# Designing a minibinder against a phage tail assembly chaperone

A β-sheet poses an awkward chemical problem for a binder. Its edge offers backbone hydrogen bonds, but these say little about which side chains belong there, and its face may have no deep pocket to fill. On this phage tail assembly chaperone protein, from an uncultured Caudovirales phage, the face mixes threonines and serines with valines and aromatic rings.

Target sequence, possibly a single domain of the protein: MITWKITQCDRLTADGFITTAHWTATAVDENYVASIYSTCSFAEGVLSIPYDEVTEQDVLNWCWASGVDKDTTESALAAQIELQKNPVQATGVPWSN

Starting minibinder, 78 residues: MPRKSRRRRVIIIGHVNLDDDDDEARFEEAVEFAMDYARDVAREYFDDDDDDDDVIIEITVYGYTKKGIKVFSEIFRV

In silico complex, binder last:
């Protein structure tokens, strides 16, 4: 299961326009956690929702519409988990208990 | 004998678009966030596990500038 979160919004104090969102996407599989974090910047414009009424889902939807590729990010996380489960290299000795 | 379990791992990959060149303060803030976030994630998902296994934390942060890419990378155990 992949969980998306908004960890921070940067806003203009004059009108509450969100200029940048900070986000994470996290995949968990038993003993493995992989996470990507980044930012998404928004062009200045007319407010459609007052800042106090914006939800986390609203900001996530704006990120996905503004260049954050949801499918690619989730595929990258799944691939990272799979690599951890089935690494292509390993270190050790065959005689260890 | 039971099979060995794999060590628990937290992998954090950060991507930060820096403004114009040489925004070291902004890059350092991203690295500090990634370090704190990795510890929080390890605690959230693995703190209640009574096994003696360590948690391996791997962090990479990429800072993208007009001139190139800054990279922070660290691996440690908790």
């Amino acid at each position: 299961m992949i969980t998306w979160k908004i960890t921070q919004c940067d806003r203009l104090t004059a009108d509450g326009f969100i200029t940048t969102a900070h986000w994470t996407a996290t995949a968990v599989d038993e003993n493995y956690v992989a996470s990507i974090y980044s930012t998404c910047s928004f062009a200045e414009g007319v407010l459609s929702i007052p800042y106090d009424e914006v939800t986390e889902q609203d900001v996530l939807n704006w990120c996905w519409a503004s260049g954050v590729d949801k499918d690619t990010t989730e595929s990258a996380l799944a691939a990272q988990i799979e690599l951890q489960k089935n690494p292509v290299q390993a270190t050790g000795v065959p005689w260890s208990n | 004998m039971p099979r060995k379990s794999r060590r628990r791992r937290v992998i954090i990959i950060g991507h930060v678009n820096l403004d114009d060149d040489d925004d070291e303060a902004r890059f350092e803030e991203a690295v500090e966030f990634a370090m704190d976030y990795a510890r929080d994630v390890a605690r959230e998902y693995f703190d209640d596990d009574d096994d003696d296994d360590d948690v391996i934390i791997e962090i990479t942060v990429y800072g993208y500038t007009k001139k190139g890419i800054k990279v922070f990378s660290e691996i440690f155990r908790v």

The binder pairs its first strand with the target's stretch from Asn31 to Tyr37 and lays its first helix across the sheet. All structures here are predictions, and each outcome is computed from their interfaces, not measured. Mutations are always in the binder.

## The middle of the helix

The first variant has serine in place of the binder's Tyr37, which rests against the target's Thr24 and hydrogen-bonds to its Thr26 and Ser35. The predicted effect is negative. Serine only grazes Thr24, and its hydroxyl is probably too close to the helix to reach the old partners.

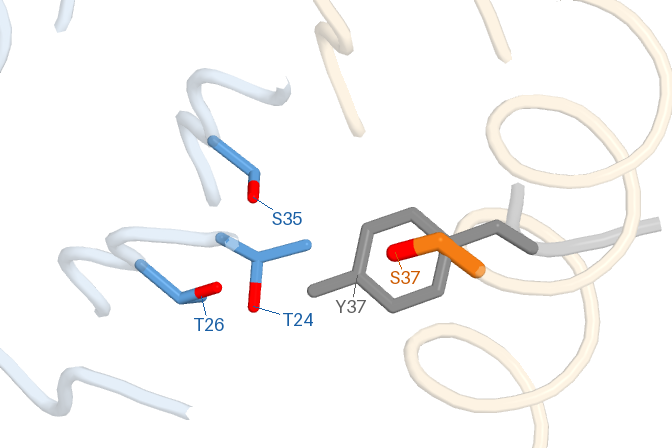
Serine in place of binder Tyr37 near target Thr24, Thr26 and Ser35, with the old side chain gray, the new one orange and target residues blue. Throughout, dashed lines are the polar contacts of just the one model drawn; the text counts only contacts that most of the models share.

One turn earlier, serine goes in place of Phe33, whose ring lies on the target's Thr7, Thr24 and Tyr37. The modelled interface deteriorates sharply. The binder no longer has a reliably predicted position, which suggests that this large nonpolar surface helps seat the helix.

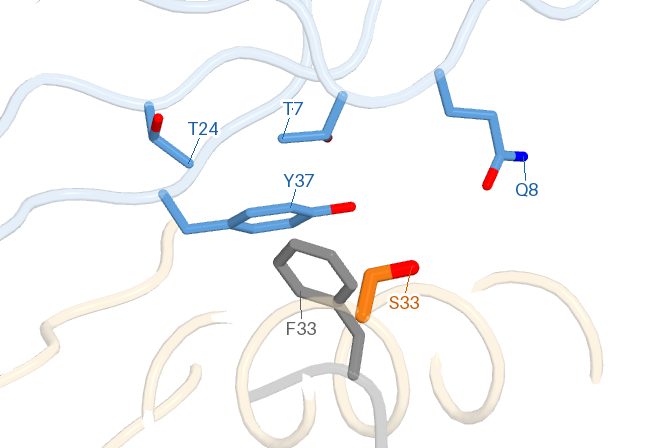
Serine in place of binder Phe33, with target Thr7, Gln8, Thr24 and Tyr37.

Proline in place of the binder's Tyr37 again alters the residue that meets the target's Thr24, Thr26 and Ser35. The prediction is about level with the starting design, which is kept. Proline contacts Thr24 and Ser35 without the hydrogen bonds, while binder Arg26 gains a salt bridge to target Asp10. Proline usually strains a helix, so new contacts in a shifted pose may be offsetting a loss.

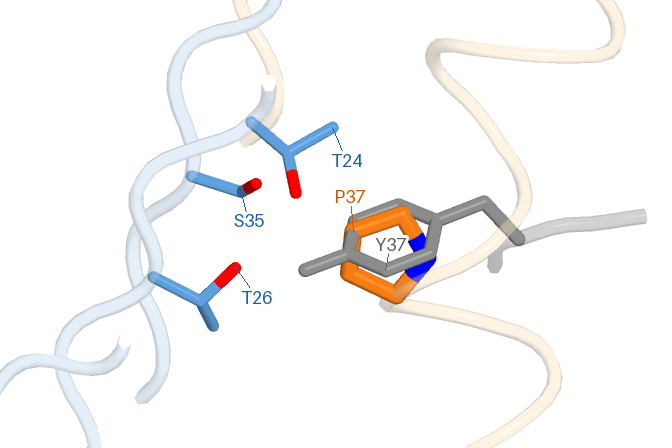
Proline in place of binder Tyr37, with target Thr24, Thr26 and Ser35 and the old binder laid onto the new pose.

Next comes phenylalanine in place of Ala30, which only brushes the target's Tyr37. The modelled interface improves greatly, and this becomes the best design so far. The new ring lies against the target's Tyr37, Ser38 and Thr39, and binder Phe33 picks up target Gln8 and His22. Phenylalanine appears to cover a patch that alanine is too small to reach.

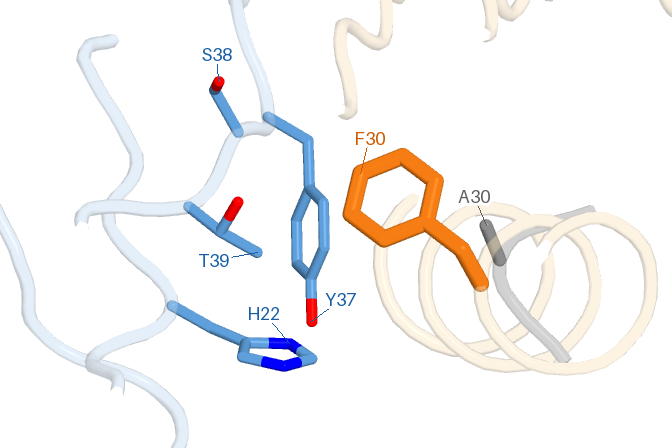
Phenylalanine in place of binder Ala30, with target His22, Tyr37, Ser38 and Thr39.

## Along the helix face

With Phe30 carried forward, one variant combines phenylalanine in place of Tyr37 with isoleucine in place of Glu44. The tyrosine now touches the target's Thr7, Thr24, Ser35 and Tyr37 and hydrogen-bonds to its Thr24, Thr26 and Ser35, while the glutamate forms a salt bridge with its Lys5. The pair is predicted to destabilize the complex strongly. Phe37 keeps most of the packing but has no hydroxyl for hydrogen bonding, and Ile44 finds no lasting partner. This variant cannot separate the two losses.

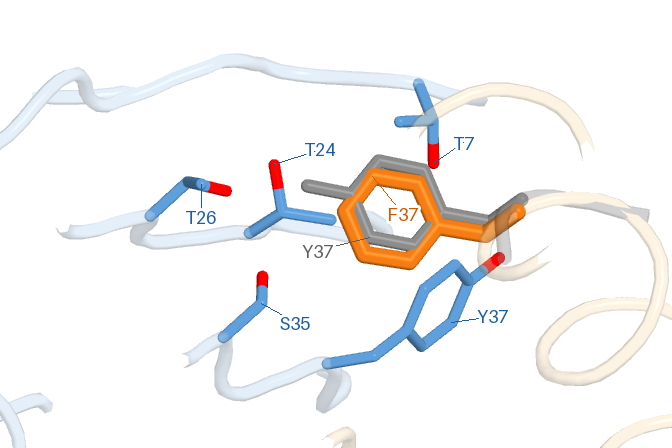
Phenylalanine in place of binder Tyr37, with target Thr7, Thr24, Thr26, Ser35 and Tyr37.

Histidine in place of Glu44 changes only the partner of the target's Lys5. Predicted binding is essentially unchanged, and Glu44 stays. Histidine makes no persistent target contact, so the salt bridge seems to be worth little. That casts suspicion on the missing hydroxyl in the previous variant, though isoleucine could carry its own cost.

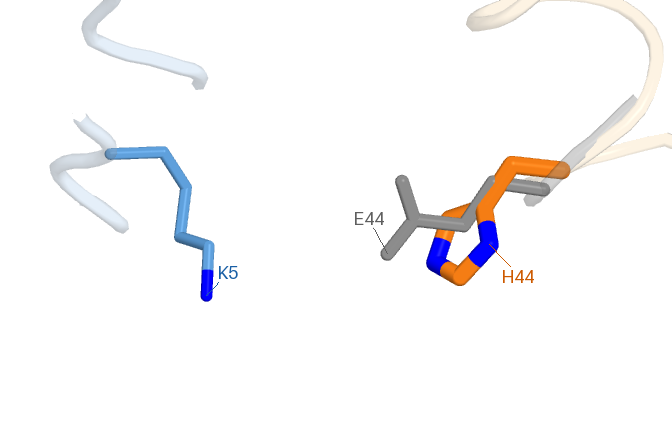
Histidine in place of binder Glu44, with target Lys5.

Isoleucine in place of Phe30 puts a branched aliphatic group where the ring meets the target's Tyr37, Ser38 and Thr39. The variant comes out far behind in the prediction. Isoleucine hardly reaches the target's Tyr37, and farther along the helix binder Tyr45 loses target Thr26 and Val33. Hydrophobicity alone seems insufficient here without the ring's length and flat face.

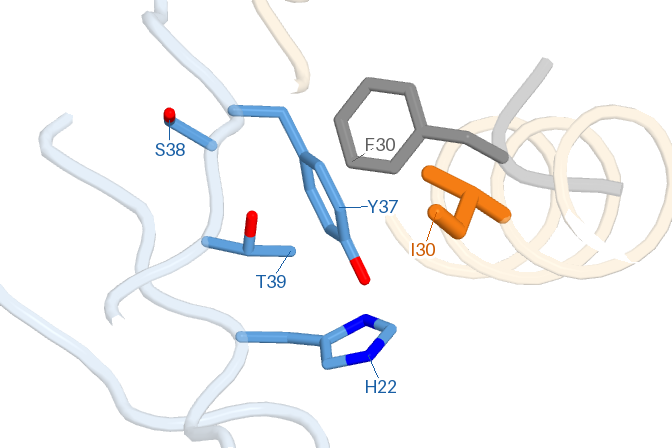
Isoleucine in place of binder Phe30, with target His22, Tyr37, Ser38 and Thr39.

Serine in place of the binder's Tyr37 returns, now alongside Phe30, at the position that hydrogen-bonds to the target's Thr24, Thr26 and Ser35. The mutation is predicted to diminish binding. Serine again keeps only a glancing contact with Thr24, so Phe30 apparently cannot make up for the space left over the sheet.

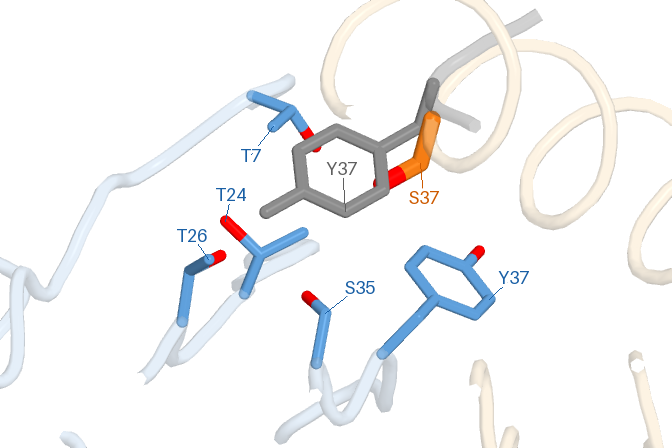
Serine in place of binder Tyr37, with target Thr7, Thr24, Thr26, Ser35 and Tyr37.

Another variant has tyrosine in place of Val16, which skims the target's Thr39, and serine in place of Ala34, which sits against the target's Tyr37. The predicted effect is strongly negative. Tyr16 settles on the target's Tyr37 and Thr39, Ser34 makes only faint contact, and binder Phe30 loses its whole patch. The new ring may compete with Phe30, although the serine could also contribute.

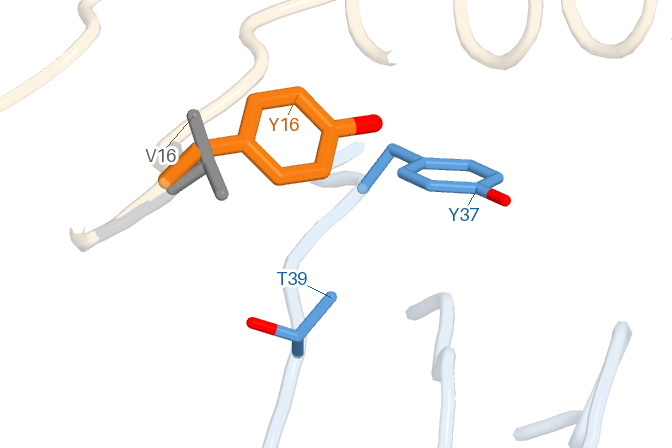
Tyrosine in place of binder Val16, with target Tyr37 and Thr39.

At the far end of the helix, arginine goes in place of Tyr45, which covers the target's Thr26, Val28 and Val33. The modelled interface deteriorates markedly. Arginine retains only Val28, and a flexible, charged side chain is probably a poor cover for this largely nonpolar surface.

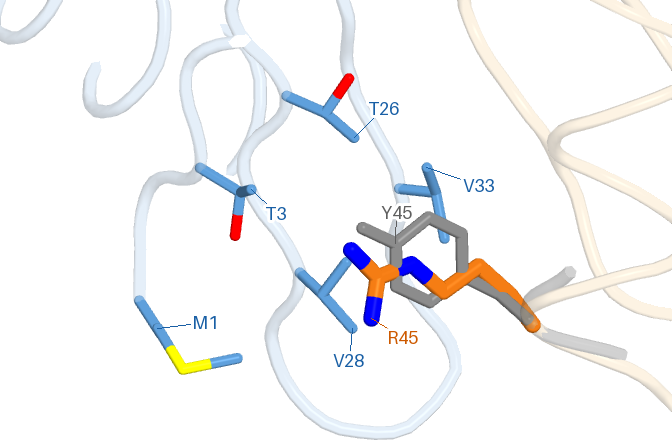
Arginine in place of binder Tyr45, with target Met1, Thr3, Thr26, Val28 and Val33.

Tyrosine in place of Ala34 enlarges a residue that already contacts the target's Tyr37. This variant comes out behind in the prediction. The new ring touches the same target tyrosine, but binder Phe30 loses that contact and binder His15 loses its hydrogen bond to target Ser38. The added bulk seems to displace its neighbours.

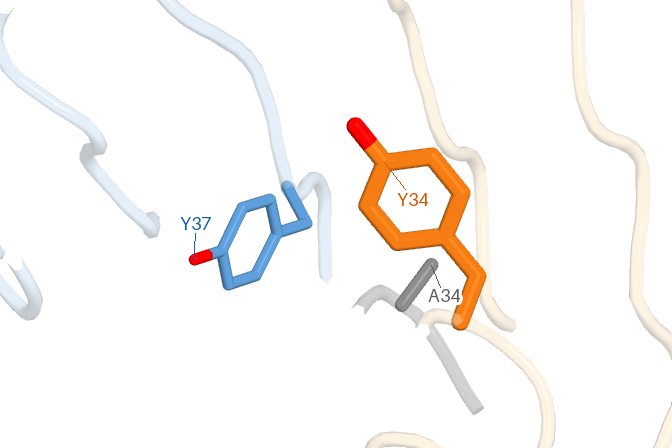
Tyrosine in place of binder Ala34, with target Tyr37.

## The paired strand

On the binder's strand, tyrosine in place of Arg9 comes together with threonine in place of Ile11. Arg9 pairs through its backbone with the target's Asn31 and Val33. Ile11 pairs with the target's Val33 and Ser35 and leans on Gln80 and Gln84 of a target helix. The combination is predicted to boost binding and becomes the best design so far. The pairing survives, Tyr9 adds contact with target Tyr32, and Thr11 hydrogen-bonds to Gln84 while still touching Gln80. Either the aromatic contact or the better polar match could explain the gain, and both mutations are carried forward.

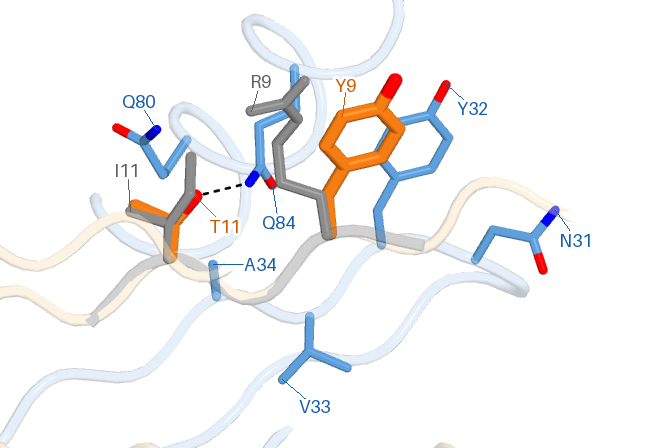
Tyrosine in place of binder Arg9 and threonine in place of Ile11, with target Asn31, Tyr32, Val33, Ala34, Gln80 and Gln84.

The next variant has valine in place of Ile12, which lightly touches the target's Ser35 and Tyr37, and threonine in place of Ile13, whose backbone pairs with those same residues. Together they are predicted to destabilize the complex. The pairing holds and Val12 still skims Ser35, but binder Phe30 loses target Ser38, and binder Phe33 loses target Gln8 and His22. Smaller strand residues may alter how the helix sits, although the local contacts explain little.

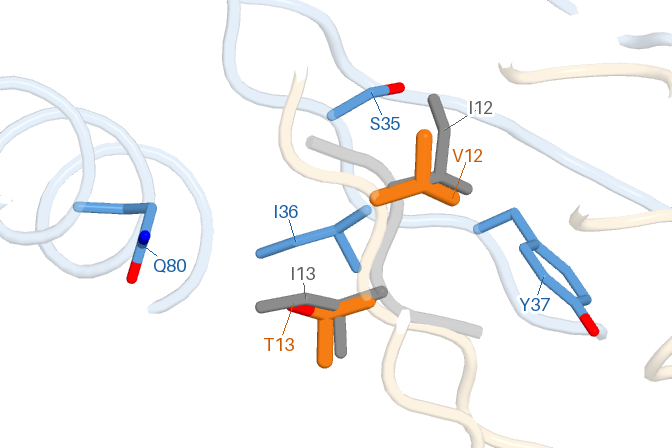
Valine in place of binder Ile12 and threonine in place of Ile13, with target Ser35, Ile36, Tyr37 and Gln80.

Methionine in place of Tyr9, the neighbour of the target's Tyr32, is combined with serine in place of Gly14, which lies just within reach of the target's Tyr37. The predicted effect is negative. Met9 trades Tyr32 for target Gln84, and Ser14 hydrogen-bonds to the backbone of target Tyr37, while binder Phe30 loses target Ser38 and Thr39. The lost aromatic contact, crowding near Phe30, or both may outweigh the new bond.

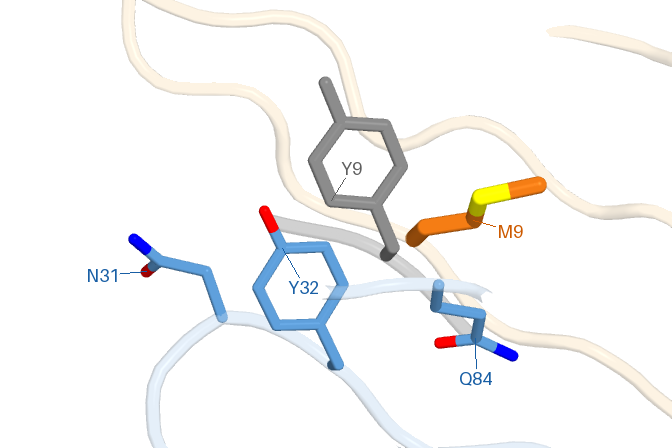
Methionine in place of binder Tyr9, with target Asn31, Tyr32 and Gln84.

## Where strand and helix meet the sheet

Proline goes in place of Ala34, which now makes only slight contact with the target's Tyr37. The modelled interface deteriorates severely. No dependable binding pose emerges, perhaps because proline, lacking a backbone NH, distorts the helix between the binder's Phe33 and Tyr37. The earlier proline at position 37 shows that this cost varies with position and context.

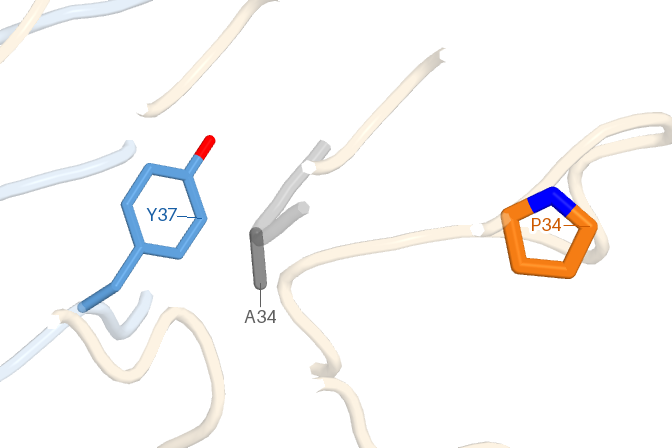
Proline in place of binder Ala34, with target Tyr37 and the variant laid onto the earlier design's pose.

Arginine in place of Gly14, beside the target's Tyr37, accompanies tryptophan in place of Glu44, the partner of the target's Lys5. The variant falls far behind in the prediction. Arg14 lies against the target's Tyr37, Trp44 has no stable contact, and binder Phe30 loses target Tyr37, Ser38 and Thr39. Since histidine is tolerated at position 44, crowding by arginine is the likelier cause, though neither mutation is tested alone.

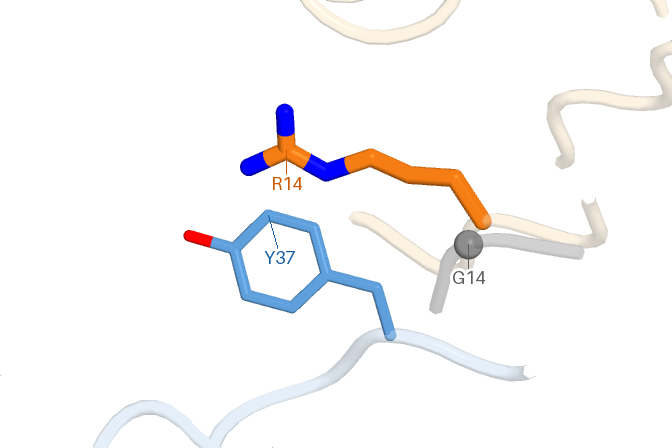
Arginine in place of binder Gly14, with target Tyr37.

Phenylalanine then goes in place of both Tyr37, which hydrogen-bonds to the target's Thr24, Thr26 and Ser35, and Tyr45, which covers its Thr26, Val28 and Val33. This is predicted to diminish binding greatly. Phe37 keeps only packing against Thr24 and Ser35, and Phe45 keeps the valines but loses Thr26. Both variants containing Phe37 fare poorly, suggesting that a ring here needs its hydroxyl, but each includes a second mutation.

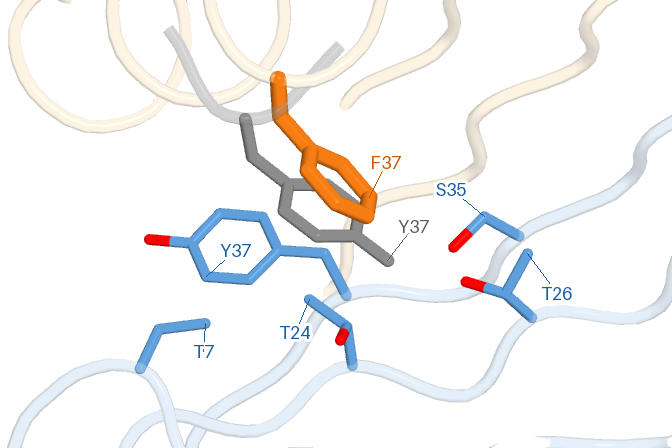
Phenylalanine in place of binder Tyr37, with target Thr7, Thr24, Thr26, Ser35 and Tyr37.

Tyrosine in place of Phe33 adds a hydroxyl to the ring that meets the target's Gln8, His22 and Tyr37. The predicted effect is neutral, and Phe33 is retained. Tyrosine keeps His22 and Tyr37 but loses Gln8, so the ring itself probably does the work.

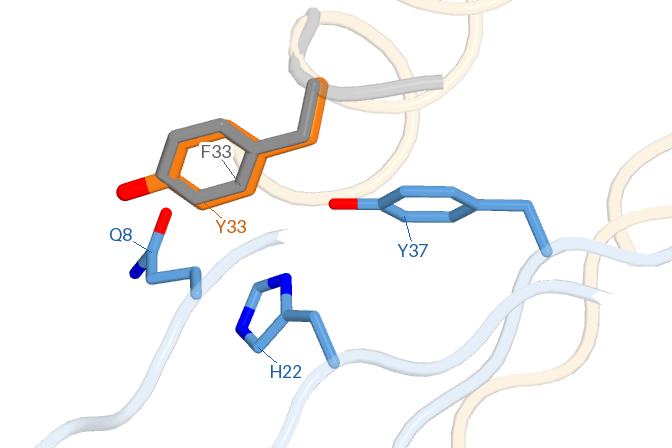
Tyrosine in place of binder Phe33, with target Gln8, His22 and Tyr37.

Valine in place of Ile12, this time alone, shortens a side chain in light contact with the target's Ser35 and Tyr37. The modelled interface is about as good as before, and Ile12 stays. Valine keeps both faint contacts. The earlier setback with Val12 and Thr13 therefore points to the threonine, alone or in combination.

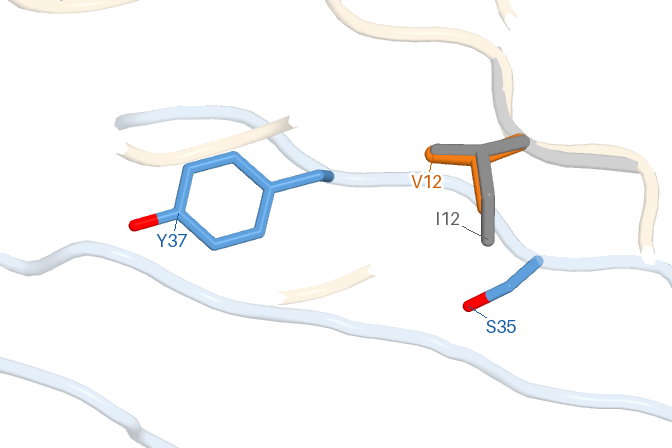
Valine in place of binder Ile12, with target Ser35 and Tyr37.

## What the target wants from a binder

The best design overall carries Tyr9, Thr11 and Phe30. It comes out far ahead of the start in the prediction, and its interface is modelled with confidence.

Final sequence: MPRKSRRRYVTIIGHVNLDDDDDEARFEEFVEFAMDYARDVAREYFDDDDDDDDVIIEITVYGYTKKGIKVFSEIFRV

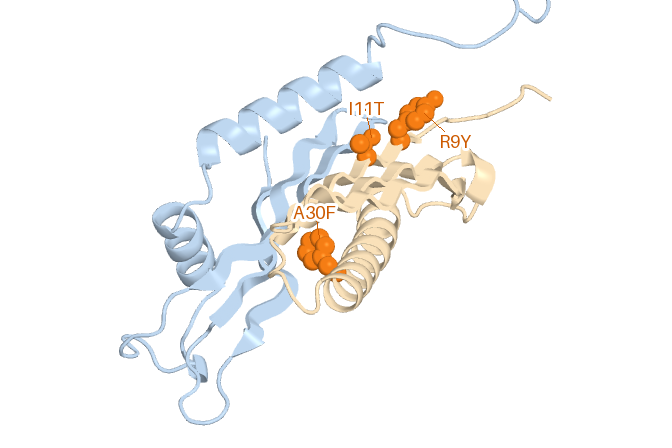
The final complex, with the target pale blue, the binder pale orange and the side chains that differ from the start as orange spheres.

The predictions favor a strand paired with the target's edge through binder positions 9, 11, 13 and 15. Tyr9 and Thr11 together suit the target's Tyr32 and helical glutamines, and isoleucine appears preferable to threonine at position 13.

On the binder's helix, they favor a row of aromatic side chains. Phenylalanine at 30 covers the target's Tyr37, Ser38 and Thr39, either phenylalanine or tyrosine serves at 33, and tyrosine at 45 covers the target's valines. Tyrosine at 37 matches the sheet's threonines and serine, although proline draws level with it in the starting design. Position 12 accepts valine, and the Glu44 salt bridge appears dispensable.

The predictions argue against serine at binder positions 33 or 37, isoleucine at 30, arginine at 45 and proline at 34. Added bulk at 14, 16 or 34 is also suspect, because in these variants a new contact with the target's Tyr37 comes with lost contacts for the binder's Phe30.